Designing a minibinder against toxin Y4kP

The target is the bacterial toxin Y4kP: MKIIWAESARQDLRTIEAYILEGNPIAAYDTIINIINKVETLLSANPAIGRAGRVMGTRELVINRTPYIVLYGVSDNNINVLRVIHEARKWPDKL

The starting binder is: SKKKAEEINELARELRDILQEFIDSLEERDSEKIERYLMLLRSLEMIIPRFMKLMARAGQMSEEEFEREMRIIEEMMKKFKEDFEKALAQ

Backbone model:
Amino acid sequence: MKIIWAESARQDLRTIEAYILEGNPIAAYDTIINIINKVETLLSANPAIGRAGRVMGTRELVINRTPYIVLYGVSDNNINVLRVIHEARKWPDKL
Amino acid sequence: SKKKAEEINELARELRDILQEFIDSLEERDSEKIERYLMLLRSLEMIIPRFMKLMARAGQMSEEEFEREMRIIEEMMKKFKEDFEKALAQ
């Protein structure tokens, strides 16, 4: 199955990346690389590895050692990475 | 000094641009290319701590000391960018 990073998820990463230059760049850099690496390796190996998501039809992948959760969906041929959300932030009501 | 701040800001912009290019590459849906990026971005582990240390110490360094360290970091970044651009071209 192919992993597709939706525009919303790519924008979430850009927001996190911009934080690098204003806050703790080393921790934020490690966070971004860890998120992308874990998504690319774990979801490709096992699309069902995440828990059932709070939004109907989605799954949640907790990224260990970070405060981020990846919201994704699985279709017939694709794994759609929808959002990258800080665990303390308000969850989206819908996709 | 003002010159120190300008040099720090330029290097920070280069780092930001590299990460933005990587995030943008996710649109291409090319797993082999993404894997090459991830391998290259791990090499920033040598550059980023050195840059953070320079930023923290800049106000306490002599101009000569700062310029020597800045040139080292700039050379490391130049080599990284060359390797990174080659990976993008594939």
């Amino acid at each position: 199955m192919k992993i597709i990073w939706a525009e919303s998820a790519r924008q979430d990463l850009r927001t996190i990346e911009a934080y690098i230059l204003e806050g703790n760049p080393i921790a934020a850099y490690d966070t971004i690389i860890n998120i992308i690496n874990k998504v690319e390796t774990l979801l490709s190996a096992n699309p069902a590895i995440g828990r059932a998501g709070r939004v109907m039809g989605t799954r949640e992948l907790v990224i260990n050692r970070t405060p981020y959760i990846v919201l994704y969906g699985v279709s017939d041929n694709n794994i759609n990475v929808l959002r990258v959300i800080h665990e303390a932030r308000k969850w989206p009501d819908k996709l | 000094s003002k010159k120190k701040a300008e040099e720090i800001n330029e290097l920070a912009r280069e780092l930001r641009d590299i990460l933005q290019e990587f995030i943008d590459s996710l649109e291409e849906r090319d797993s082999e290319k993404i894997e090459r990026y991830l391998m290259l971005l791990r090499s920033l582990e040598m550059i980023i701590p050195r840059f953070m240390k320079l930023m923290a110490r800049a106000g306490q360094m002599s101009e000569e000391e700062f310029e020597r360290e800045m040139r080292i970091i700039e050379e490391m970044m130049k080599k990284f960018k060359e390797d990174f651009e080659k990976a993008l071209a594939q």

Every structure and every change in binding described here is a prediction, and none has been measured.

The first mutant makes the binder changes L15V, L38M and L41Q, replacing leucines that rest on target Tyr29, Asn37 and Ile33, respectively. Predicted affinity is about unchanged, so the starting design remains the baseline. The binder shifts, and its Val15 and Gln41 only graze the target. New loop contacts with target Lys2 and Trp5 may compensate.

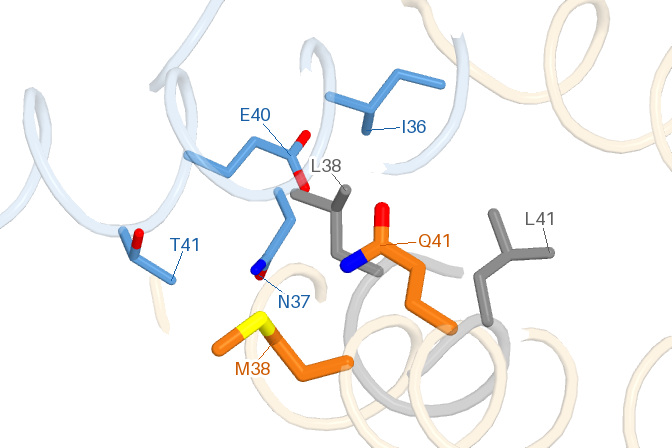
L41Q and L38M near target Asn37 and Thr41, with old side chains gray, new ones orange and target residues blue. Only one of the repeated predictions is pictured each time, with dashes for its possible hydrogen bonds; the discussion ignores those that don't recur across predictions.

Next, L15F, F22Y and L38A alter residues lying against target Tyr29, Ile36 and Asn37. The mutant scores below the baseline. No reliable binding arrangement emerges, so the cause is uncertain, though a hydroxyl may be unwelcome beside the target's nonpolar Ile36.

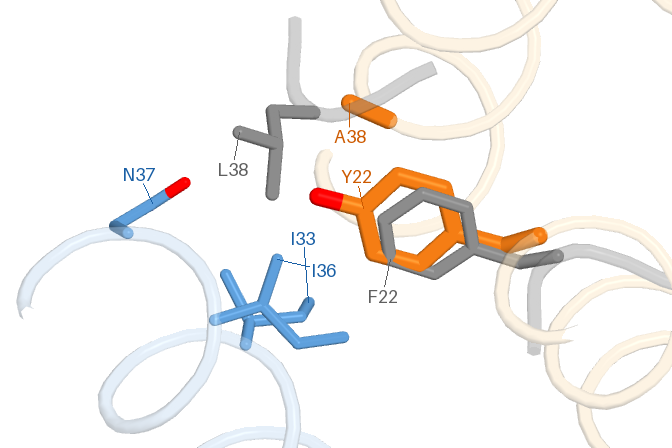
F22Y and L38A near target Ile36 and Asn37.

L38A is then combined with D24L and E27R. Binder Asp24 forms a salt bridge with target Arg14, and binder Glu27 lies against target Arg10. Predicted affinity decreases sharply. The complex cannot be modelled with confidence, but removing two acids and adding a positive charge beside two arginines plausibly turns attraction into repulsion.

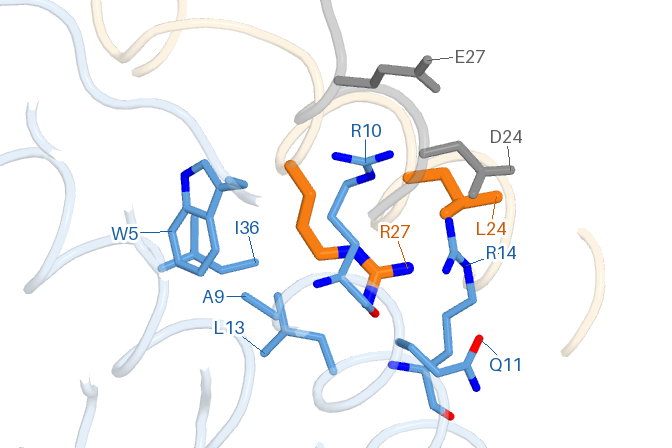
E27R and D24L, placed on the baseline pose, near target Arg10 and Arg14.

D24Y and E27K replace the same acids, while A12R changes a residue with no stable contact. The combination is computed to be strongly unfavorable. Again there is no dependable pose, and the same charge mismatch is a reasonable guess.

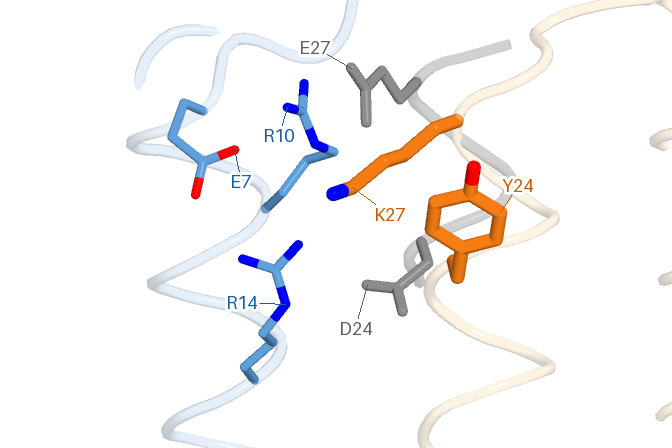
E27K and D24Y, placed on the baseline pose, near target Arg10 and Arg14.

S31E, I34R and M52L all fall in the binder's second helix. Its Ser31 brushes target Glu40, its Ile34 lies against that acid, and its Met52 covers target Pro25 and Ile26. Predicted affinity increases greatly, making this the baseline. In a shifted pose, binder Arg34 forms a salt bridge with target Glu40, and binder Leu52 stays on target Ile26. Giving the acid a charged partner probably helps, although no single change is isolated.

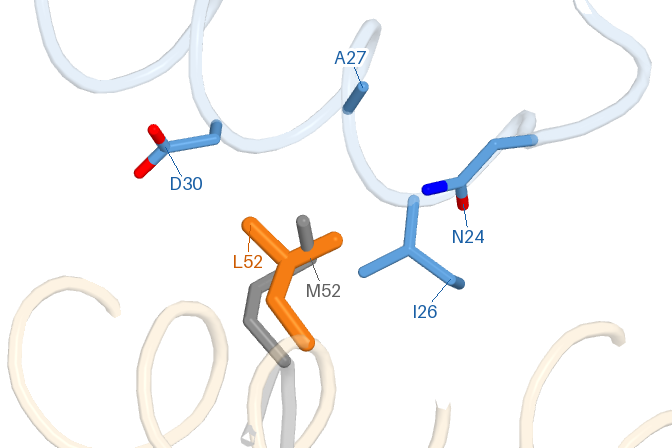
M52L near target Ile26 and Ala27.

R16K, L26H and L52Y follow. Binder Arg16 pairs with target Glu17, binder Leu26 sits on target Trp5 and Ile36, and binder Leu52 meets target Ile26. This mutant scores far below the baseline. The binder moves, and although its Tyr52 hydrogen-bonds to the target backbone, its Lys16 loses the salt bridge and its His26 makes little contact. Those losses likely outweigh the new bond.

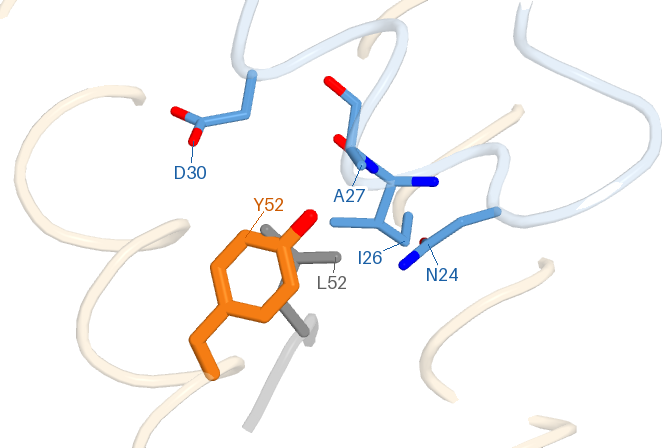
L52Y near target Ile26 and Ala27.

L19K, L38A and L41E replace leucines that together cover a target helix from Tyr29 to Glu40. Predicted affinity decreases steeply, and no trustworthy pose remains. Burying charges against target Ile32, Ile33 and Ile36 would strip them of water without supplying partners, a likely penalty.

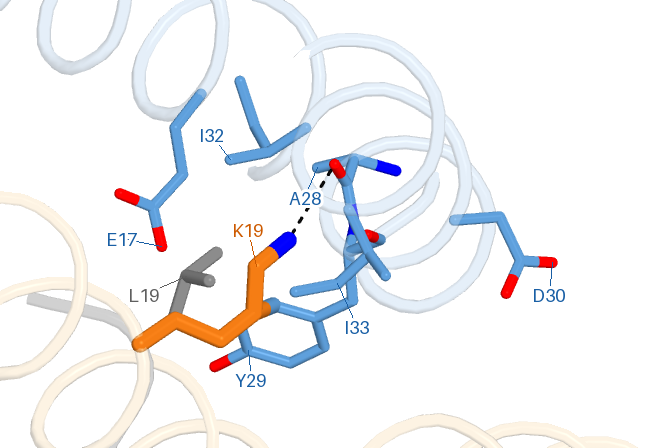
L19K near target Tyr29, Ile32 and Ile33.

Another mutant carries I23L, L38I and L44Y. Binder Ile23 nestles among target Arg10, Leu13, Arg14 and Ile32, while the two leucines touch target Glu40 and Ile33. The result is computed to be highly unfavorable. Binder Leu23 keeps only target Leu13 and Arg14, and binder Ile38 has no steady contact. Leucine and isoleucine are equal in size, so the position of the branch may matter here.

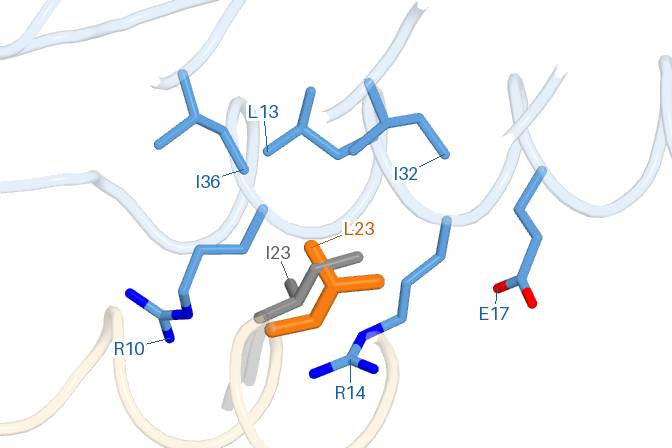
I23L near target Arg10, Leu13, Arg14 and Ile32.

L26F and R29Y change loop residues touching target Trp5 and Ile36, and Lys2 and Ile4, respectively. They come with I48K, at target Tyr29 and Asp30, and M55H, at target Ile26. The mutant scores far below the baseline. Binder Lys48 gains a salt bridge to target Asp30, but binder Tyr29 loses the hydrogen bond to target Lys2, and binder Phe22 leaves target Ile36. Poorer seating around the loop may be responsible.

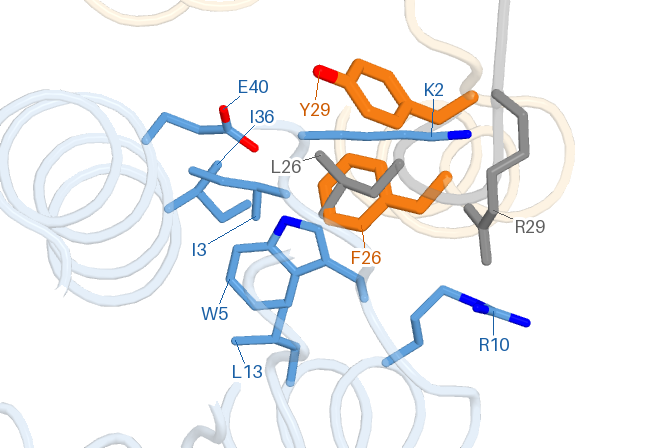
L26F and R29Y near target Lys2, Trp5 and Ile36.

R29L and M55Q revisit two of those positions, alongside E45Y, where the glutamate touches target Ile33 and hydrogen-bonds to target Asn37. Predicted affinity increases, and all three changes are carried forward. Binder Leu29 and Glu27 now make backbone-to-backbone hydrogen bonds with target Ile3 and Trp5, and binder Gln55 bonds to target Asn24. The loop's pairing with the target strand probably contributes, since it satisfies polar backbone groups on both chains.

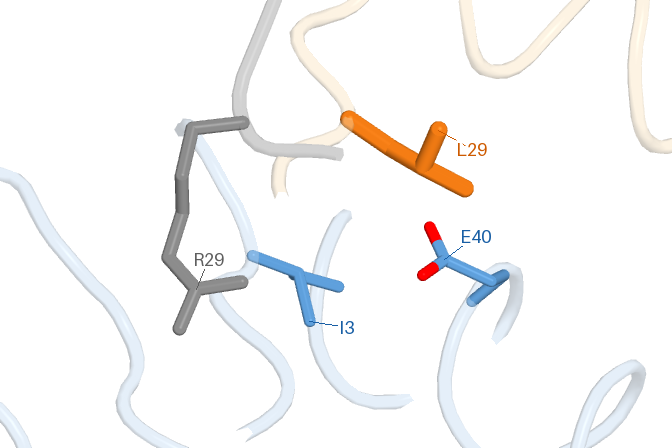
R29L near target Ile3 and Glu40.

E27D shortens the residue bonded to target Trp5, Y45H replaces a ring on target Ile33 and Asn37, and I48L reshapes a contact with target Tyr29 and Ile33. Together they are computed to be very unfavorable. Binder Asp27 trades its backbone bond for a salt bridge to target Arg10, while binder His45 and Leu48 cover less of the target helix. The new charge pair apparently cannot make up the difference.

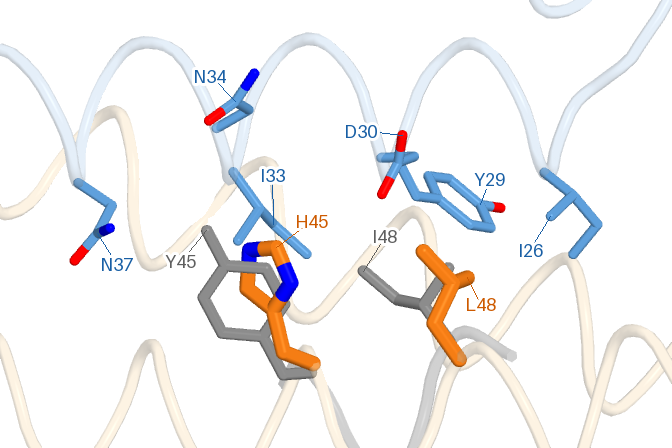
I48L and Y45H near target Tyr29, Ile33 and Asn37.

In the first helix, R16Y, L19Y and I23L replace the partner of target Glu17, a leucine on target Tyr29 and the isoleucine on target Leu13. Predicted affinity decreases markedly. Binder Tyr19 hydrogen-bonds to target Glu17, but the salt bridge is gone and binder Leu23 only skims the surface. The two rings may keep this helix from settling closely.

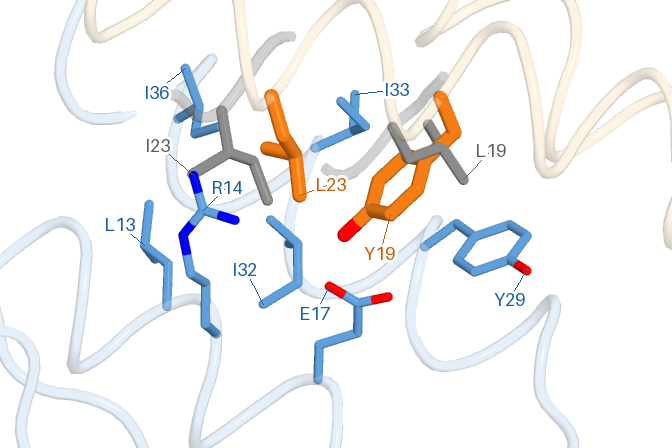
I23L and L19Y near target Leu13, Glu17 and Tyr29.

Q20Y and F22R change residues in light contact with target Glu17 and Ile36, while I48V and L52T shrink those on target Ile33 and Ile26. The mutant scores well below the baseline. Binder Val48 no longer reaches target Ile33, and binder Arg16 loses its salt bridge as the new tyrosine settles on target Glu17. Either loss could contribute.

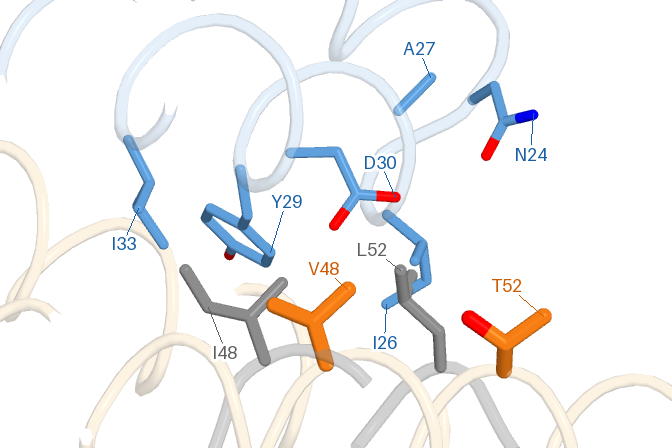
I48V and L52T near target Ile26, Tyr29 and Ile33.

Q20L and E31F alter glancing contacts, accompanied by I23L at target Leu13 and L41F at target Ile33, Ile36 and Asn37. There is a large decrease in predicted affinity. Binder Leu23 loses target Arg10 and Leu13, and the salt bridges to target Arg14 and Glu17 disappear, suggesting a poorer fit of the first helix.

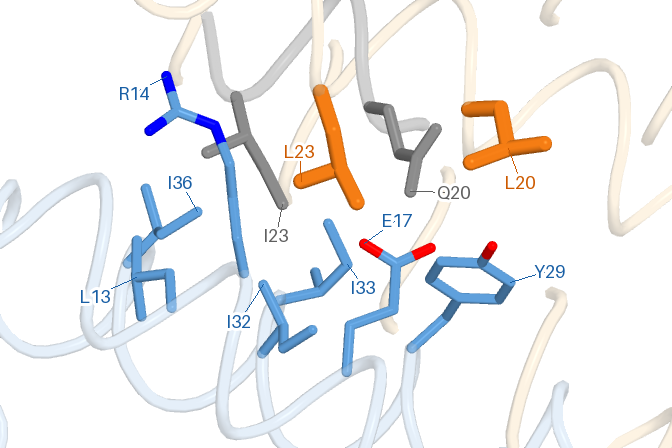
I23L and Q20L near target Leu13, Arg14 and Tyr29.

A12I and P49L replace residues that graze target Ile26 and Asp30, and E27R changes the backbone partner of target Trp5. This set is computed to be strongly unfavorable. Neither Ile12 nor Arg27 of the binder holds a steady contact. Losing the strand bond may matter, as may repulsion from target Arg10.

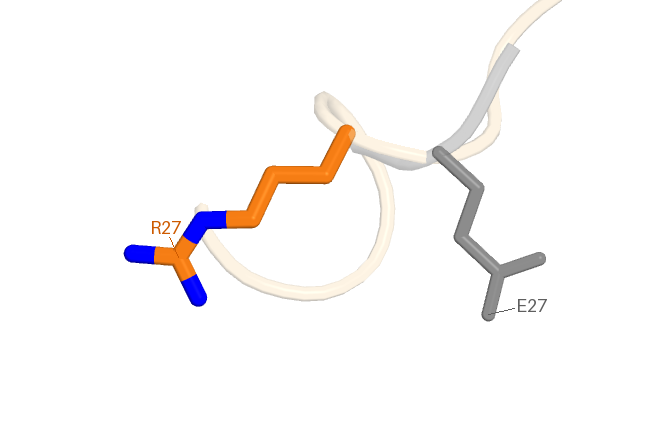
E27R, with no target residue close enough to be drawn.

R34Y, L38I and L41N come next. Binder Arg34 bonds to target Glu40 and the backbone of target Met1, and the leucines cover target Ile33, Ile36, Asn37 and Thr41. The mutant scores far below the baseline. Without a reliable pose, the loss of both a salt bridge and nonpolar packing is only a plausible explanation.

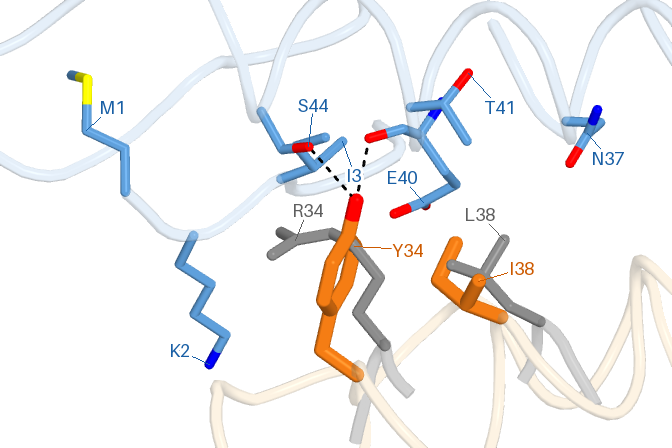
R34Y and L38I near target Met1, Glu40 and Thr41.

Q20F, R42N, Y45K and L52V span two helices. Binder Gln20 brushes target Glu17 and Tyr29, binder Arg42 has no stable partner, binder Tyr45 lies on target Ile33 and Asn37, and binder Leu52 meets target Ile26 and Ala27. Predicted affinity increases, and the mutant becomes the baseline. Binder Phe20 rests against target Arg14, while binder Lys45 keeps target Ile33 and forms a salt bridge with target Asp30. Aromatic rings often pair well with arginine, and lysine offers both a nonpolar stem and a charged tip, so either may offset the lighter contact of binder Val52.

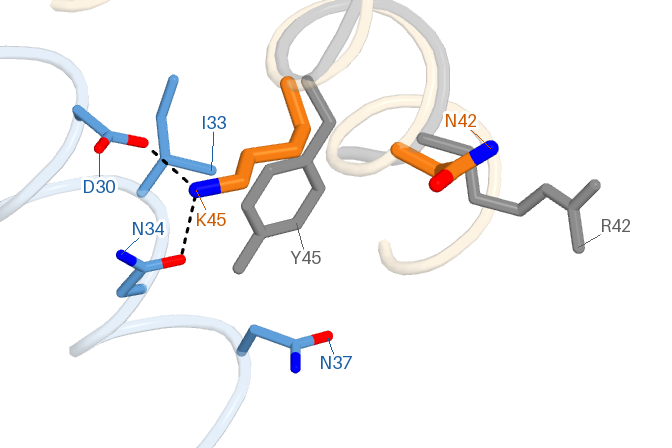
Y45K and R42N near target Asp30, Ile33 and Asn37.

L29K and R34Y replace residues touching target Ile3 and Glu40, K45E reverses the charge facing target Asp30, and A58M alters a position without steady contact. Predicted affinity decreases. Binder Lys29 takes over the salt bridge to target Glu40, but binder Tyr34 makes little contact, and the bonds to target Asp30 and Trp5 are lost. Together these losses probably outweigh the replacement bridge.

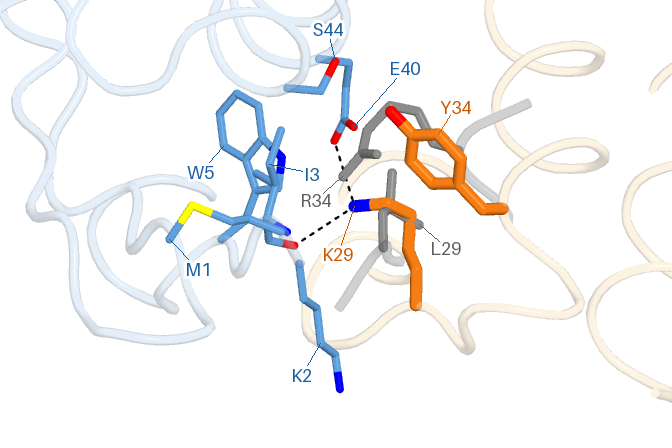
R34Y and L29K near target Ile3, Glu40 and Ser44.

The best design overall carries Q20F, R29L, S31E, I34R, R42N, E45K, M52V and M55Q, and its predicted affinity is far above that of the start.

Its sequence is: SKKKAEEINELARELRDILFEFIDSLEELDEEKRERYLMLLNSLKMIIPRFVKLQARAGQMSEEEFEREMRIIEEMMKKFKEDFEKALAQ

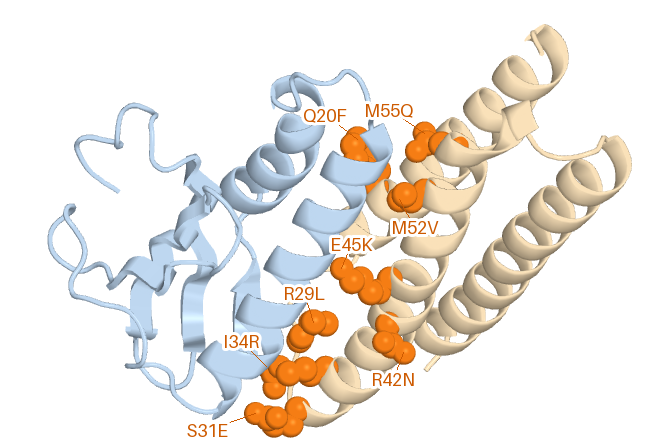
The final complex, with the target pale blue, the binder pale orange and side chains that differ from the start as orange spheres.

The predictions favor a nonpolar center, with binder Leu19, Phe22, Ile23, Leu26, Leu41 and Ile48 covering target Trp5, Leu13, Tyr29, Ile32, Ile33 and Ile36. Around it they favor complementary charges: binder Arg16, Arg34 and Lys45 opposite target Glu17, Glu40 and Asp30, and binder Asp24 and Glu28 opposite target Arg14 and Lys2. The preferred loop pairs its backbone with target Ile3 and Trp5, with glutamate at binder position 27 and leucine at 29. An aromatic ring at binder position 20 and a hydrogen-bonding side chain at 55 complete the edges.

Because the changes come in groups, the cautions are inferences. The predictions disfavor mutants that put charges at binder positions 19, 22, 41 or 48, replace Arg16, Asp24, Glu27 or Arg34 of the binder, or swap its Ile23 or Ile48 for leucine. On this target they favor preserving side-chain shape in the center and matching charges around the rim.